Client: The target is a FAS1 domain-containing protein from Agaricales, or possibly one domain of it.

Target sequence: MPSLADLLTIESSASVFYSYARELSLSEVFSQEREGQGLTLLVPTNKAVMALARKPHQGPSPANTDSDVTISEEEFERNSKDNVRRWVEAHIIPKSLLTFSKHATYDTLLEGKSISFISDLEGDEASEDWKKVAIEERINILSMRKASNGVMYLIDGTIDPESGST

Starting minibinder: SREELLERLENDREAAEFIAELLGSPNKGHRRFALDMFDHFREDKEKRIKAAKKAAKSKDKKKAALARIEIEVLEGLLARLRAAAQ

A model of the two together, with the target as the first chain:
Amino acid sequence: MPSLADLLTIESSASVFYSYARELSLSEVFSQEREGQGLTLLVPTNKAVMALARKPHQGPSPANTDSDVTISEEEFERNSKDNVRRWVEAHIIPKSLLTFSKHATYDTLLEGKSISFISDLEGDEASEDWKKVAIEERINILSMRKASNGVMYLIDGTIDPESGST
Amino acid sequence: SREELLERLENDREAAEFIAELLGSPNKGHRRFALDMFDHFREDKEKRIKAAKKAAKSKDKKKAALARIEIEVLEGLLARLRAAAQ
Repeated sequence: MPSLADLLTIESSASVFYSYARELSLSEVFSQEREGQGLTLLVPTNKAVMALARKPHQGPSPANTDSDVTISEEEFERNSKDNVRRWVEAHIIPKSLLTFSKHATYDTLLEGKSISFISDLEGDEASEDWKKVAIEERINILSMRKASNGVMYLIDGTIDPESGST
Repeated sequence: SREELLERLENDREAAEFIAELLGSPNKGHRRFALDMFDHFREDKEKRIKAAKKAAKSKDKKKAALARIEIEVLEGLLARLRAAAQ
């Protein structure tokens, strides 16, 4: 069974997401095998990432992000990498298999960021069926792949690391 | 299959377009970040091109034709990114 790293390598529609993740030391966790501790990746398609008004490395939208300020290349690179790290971490849930209910919430690797999942289920029903799940009330799951160290969901939108504080 | 290859190649075009957009940015940091992405894209696609060149020598005419399509598309994407990076 392939790892999450292997799935990211062969899934062409995830190549932009994986390009960002590869710029981080965090990408090593996609290859790691953990007994009883896996990951769920919510991987946006290339189209979903390209639709962003602000690219992940640009970070949140302050009023003067494009101002001509005097910052070193080292400072700029640190800021960009931190923005990308936060964005990538917001797409990772440290749990290998999600169970969906009428309304489920899971914490991400980004401290303080949780993701809501809404399903057309009743009462105390629980299901692993991802096909009717809405993420953050607006994002659909397009496909699912099981890996040796977790699960990869391909999604048609992006997670906002700056929303949904808990 | 042919459908699977064409889908992969469309995703490769999307990734290349994203990198090219960043390479063309007036922002120096965007261009620097894009060059790192291009290095990884290039390494991956060069491996696929090498494998496809071997497959293009196959006696199976369908396999060889698909391999030639893959080579043509990927080499074209790399050429466009190299030009955008200059």

How does this design sit on the target?

Consultant: The 86-residue binder has no placement that can be trusted. Every structure and outcome here is computed rather than measured, so treat the effects on binding as plausible guesses.

Client: The first trial is H30→Y, in the binder's second helix. What happens?

Consultant: It is predicted to bind more tightly. The binder now has a defined position, with Y30 resting against the target's H57, Q58 and F76. The larger ring probably gives this partly aromatic patch more surface to hold. This becomes the working design.

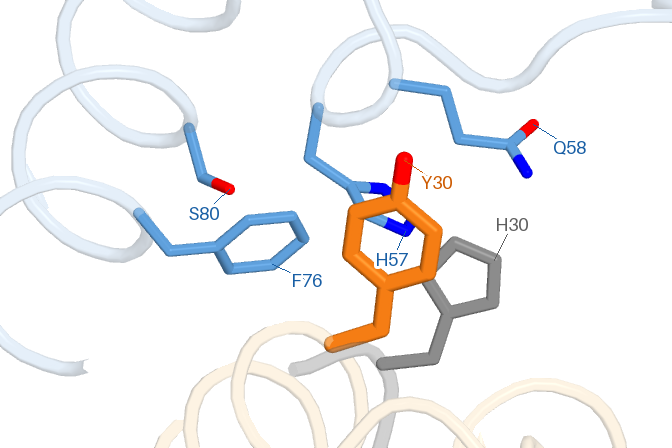
H30→Y beside target H57, Q58, F76 and S80, with the old side chain gray, the new one orange and target residues blue. In every panel, a dashed line is a polar contact in that particular model; a bond that most other predictions lack is treated as absent in the text.

Client: What about F18→L with E21→P, both in the first helix?

Consultant: The pair is predicted to impair binding severely and is dropped. Binder F18 lies among target V16, Y20, V49, M50 and K55, while E21 only grazes that lysine. After the edits, no reliable placement remains. Leucine may fill the patch less well, and proline may distort the helix, but their effects can't be separated.

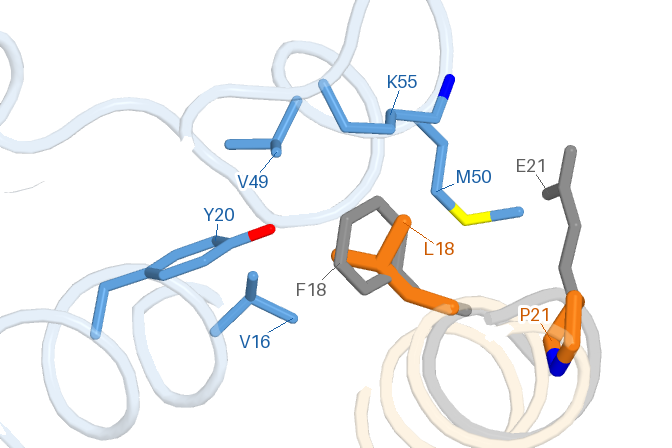
F18→L and E21→P with target V16, Y20, V49, M50 and K55.

Client: And E14→R, also in the first helix?

Consultant: Binding is predicted to be far weaker, so E14 stays. The glutamate leans on target M50, whereas with arginine the whole binder's position becomes uncertain. Target K47 is nearby, so a positive charge may be unwelcome here.

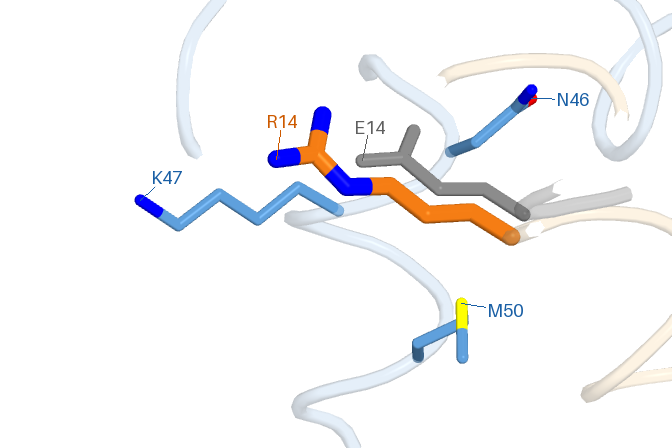
E14→R with target N46, K47 and M50.

Client: How do N27→R, in the loop between those helices, and F33→L, in the second helix, fare together?

Consultant: They are predicted to improve binding greatly, and both enter the working design. Binder R27 lies against target F76, as the asparagine did. L33 keeps the phenylalanine's contacts with target E23 and H57 but gives up Y20 and V84. Elsewhere, target S12 trades its hydrogen bond with binder N11 for bonds with D12 and R48. The smaller leucine may let the helices settle better, though neither edit can be credited alone.

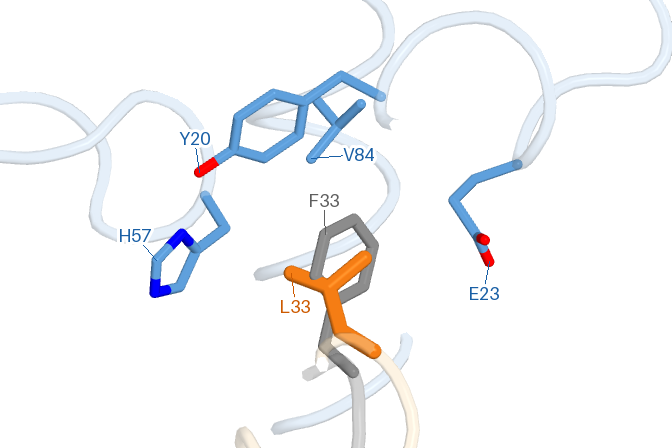
F33→L with target Y20, E23, H57 and V84.

Client: What does F18→M do by itself?

Consultant: That variant is predicted to bind much more weakly. Methionine still reaches target V16, V49, M50 and K55, but loses Y20. The binder's hydrogen bonds to target S12 also go, despite new contacts elsewhere. This suggests that reaching Y20 matters, and the working design keeps F18.

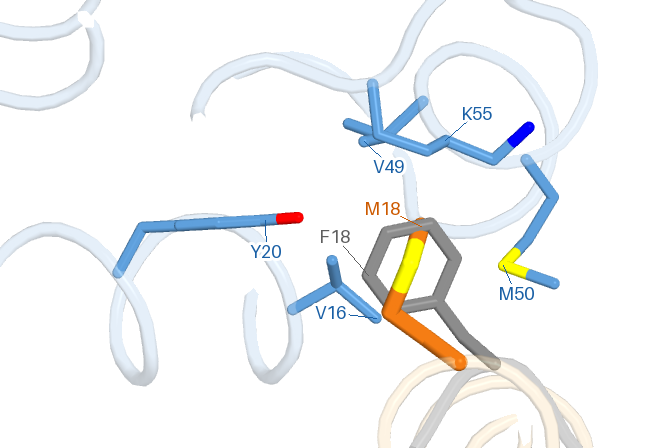
F18→M with target V16, Y20, V49, M50 and K55.

Client: And R8→Q, early in the first helix?

Consultant: Predicted binding is essentially unchanged. Either side chain only brushes target I10 and S12, so the charge seems to contribute little. The edit isn't kept.

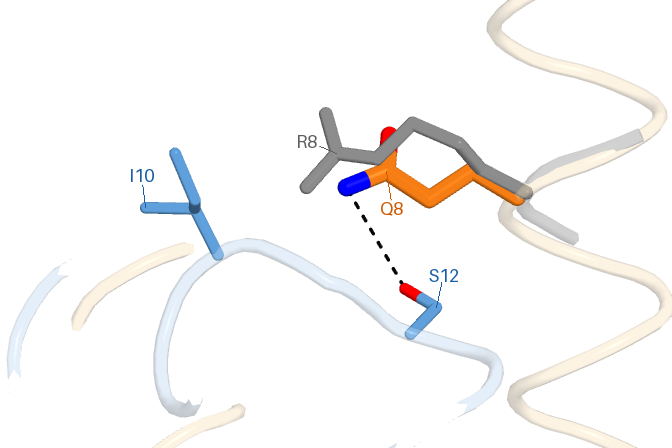
R8→Q with target I10 and S12.

Client: Suppose R8→Y comes with R48→Y, in the second helix?

Consultant: This is predicted to impair binding, so both arginines remain. Binder Y8 settles against target S12, but Y48 loses the arginine's hydrogen bond to that serine and only skims target T9. Binder D12 loses its bond to the serine too. New hydrogen bonds from binder N11 to target S12 and binder H40 to target E23 apparently don't compensate. Either edit could be responsible.

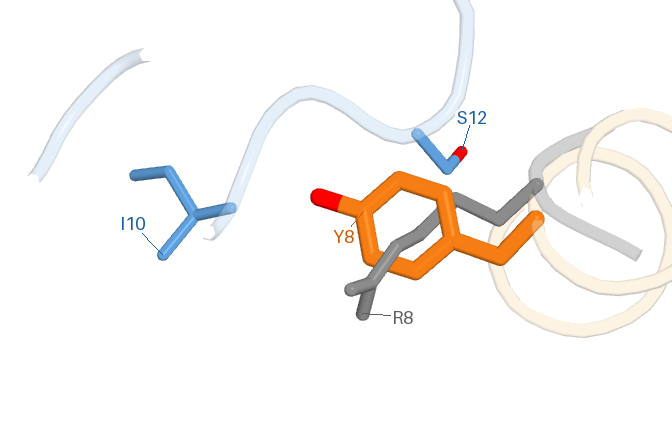
R8→Y with target I10 and S12.

Client: What comes of A15→H, in the first helix?

Consultant: The design is predicted to bind more tightly, and H15 is carried forward. Alanine hardly reaches target S15, V16 and N46. Histidine lies against S15 and V16 and hydrogen-bonds to S15, so it plausibly fills spare room while satisfying a polar group. Target S12 also switches from binder D12 and R48 back to N11.

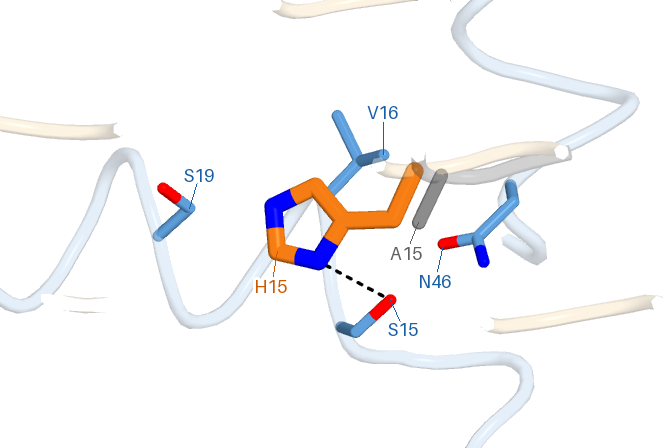
A15→H with target S15, V16, S19 and N46.

Client: And E14→N together with L33→G?

Consultant: Much weaker binding is predicted, and neither is adopted. Binder position 14 shifts from target K47, its partner in the working design, to M50. G33 loses target H57 and scarcely meets E23, and a salt bridge from binder D44 to target R22 disappears. Removing a negative charge near lysine could hurt, as could glycine's missing side chain and tendency to loosen helices.

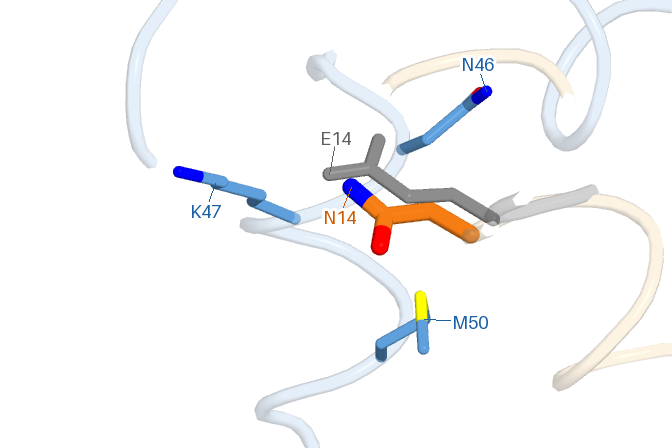
E14→N with target N46, K47 and M50.

Client: What about F18→N with A34→G, in the second helix?

Consultant: Together they are predicted to improve binding, and both join the working design. Binder N18 gives up target V16 and K55 but keeps M50 and hydrogen-bonds to Y20. Binder N11 also gains a hydrogen bond to target N46, while position 34 has no lasting target contact before or after. Since methionine lost Y20, engaging that tyrosine may matter more than being hydrophobic, although an indirect contribution from G34 can't be excluded.

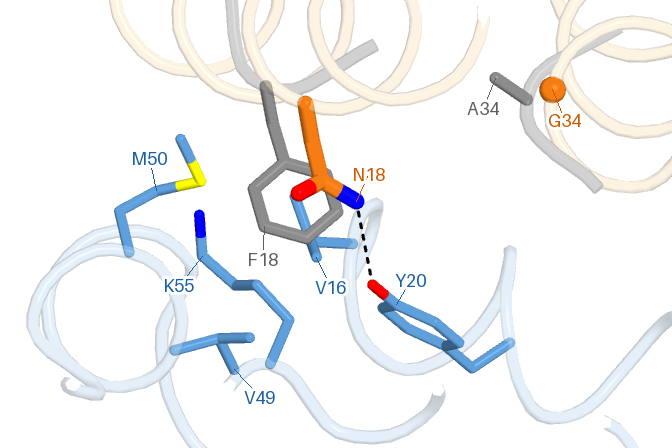
F18→N and A34→G with target V16, Y20, V49, M50 and K55.

Client: The next trial pairs R27→K in the loop with M37→R in the second helix. How does it compare?

Consultant: It is predicted to bind far more weakly and is set aside. In the working design, R27 now forms a salt bridge with target E73 besides touching F76, and binder M37 covers target S19 and Y20. The edited binder has no dependable placement. Lysine may not reproduce arginine's flat contact surface, or a charge at 37 may be costly to bury.

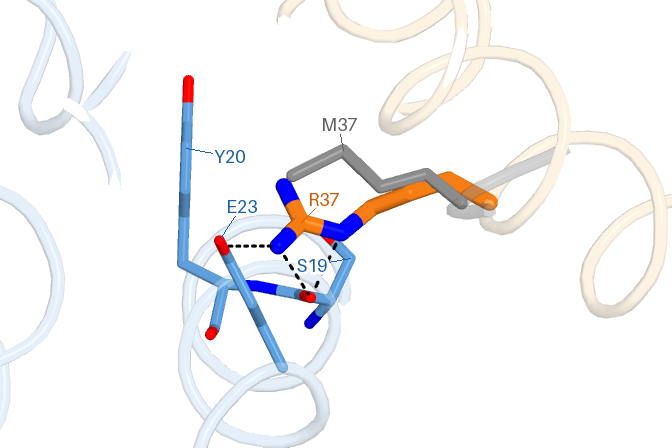
M37→R with target S19, Y20 and E23.

Client: And L33→H alone?

Consultant: The edit is predicted to impair binding sharply, so L33 stays. Histidine keeps the contacts with target E23 and H57 and even adds hydrogen bonds to E23 and S80, so the contacts don't explain the result. One possibility is that those bonds fail to repay the cost of taking a polar ring out of water.

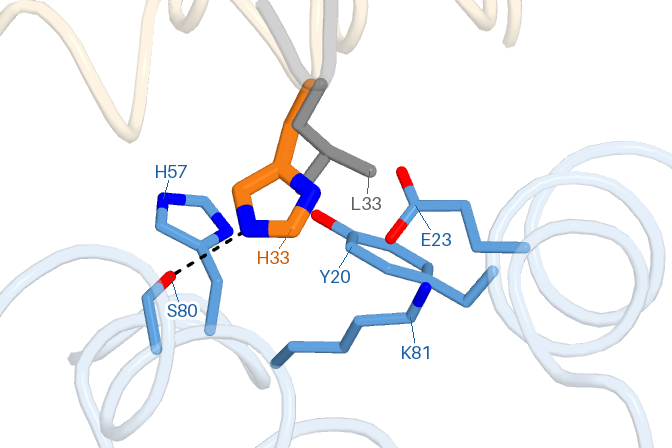
L33→H with target Y20, E23, H57, S80 and K81.

Client: What does D36→E do, further along the second helix?

Consultant: It leaves predicted binding about where it was, and D36 is retained. The longer side chain makes contact with target E23, but still puts one negative charge beside another.

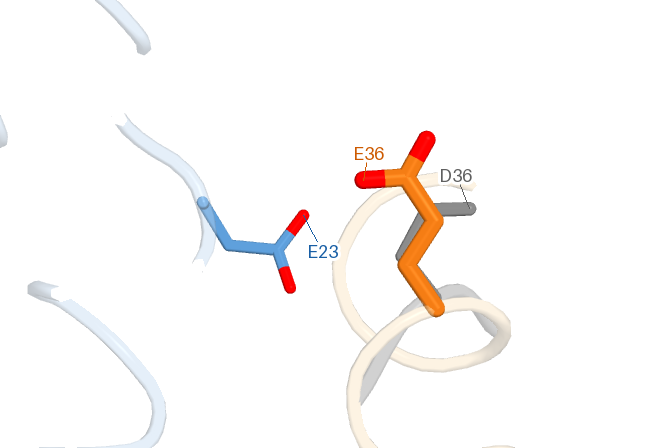
D36→E with target E23.

Client: How about N11→T in the first helix with G29→Y in the second?

Consultant: No real change in binding is predicted, and neither is kept. Binder T11 preserves the contacts with target S12 and S13 and the backbone hydrogen bond to N46, but loses asparagine's side-chain bonds to S12 and N46. Binder Y29 lies along target E77, S80 and K81, where glycine only grazed E73 and E77. Gains and losses may cancel, or both may be minor.

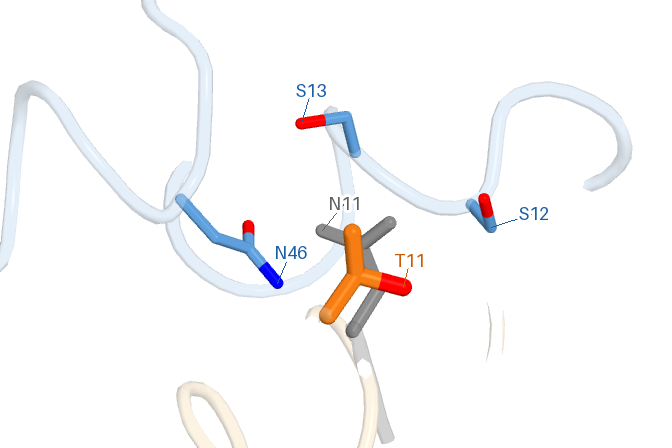
N11→T with target S12, S13 and N46.

Client: And K28→S, at the start of the second helix?

Consultant: It is predicted to bind about as tightly as the working design, which keeps K28. Both residues make only glancing contact with target E73, suggesting a peripheral position. Binder N11 loses its hydrogen bond to target S12 without evident cost.

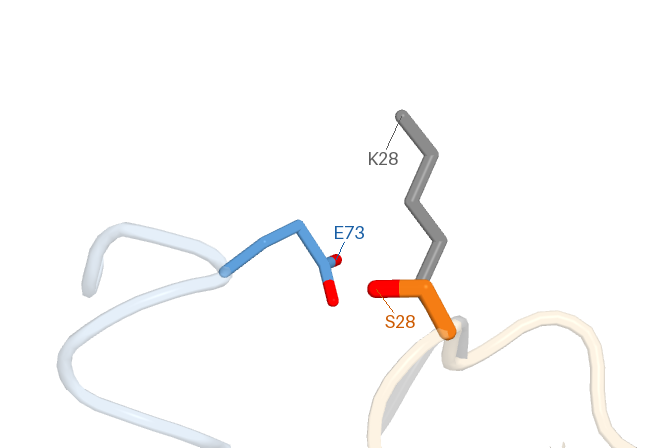
K28→S with target E73.

Client: Which design comes out best overall?

Consultant: The one carrying A15→H, F18→N, N27→R, H30→Y, F33→L and A34→G. It has a confidently modelled interface and is predicted to bind far more tightly than the start.

Final sequence: SREELLERLENDREHAENIAELLGSPRKGYRRLGLDMFDHFREDKEKRIKAAKKAAKSKDKKKAALARIEIEVLEGLLARLRAAAQ

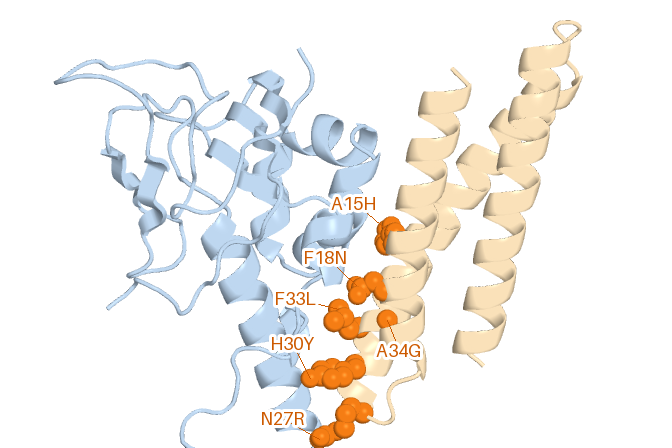
The whole final complex, with the target pale blue, the binder pale orange and side chains that differ from the start as orange spheres.

Client: So what does this target want from a binder?

Consultant: The predictions favor two helices and their connecting loop, with a largely polar face on the first helix. There, binder N11 hydrogen-bonds to target S12 and N46, H15 to target S15, and N18 to target Y20, while E21 pairs with target K55.

Beyond that helix, they favor a large aromatic at binder position 30 against target H57, Q58 and F76. Medium-sized nonpolar side chains suit 33, beside target E23 and H57, and 37, over target S19 and Y20. Binder R27 and R32 meet the acidic target residues E73 and E77. Of the retained edits, only Y30 and H15 show their benefit in isolation.

The predictions argue against arginine at binder position 14, histidine at 33, and a residue at 18 that loses target Y20. Proline at 21, glycine at 33 and arginine at 37 are suspect too, though each appears only alongside another edit. The edits at 28 and 36 and glutamine at 8 change little, and extra contacts alone don't ensure tighter predicted binding.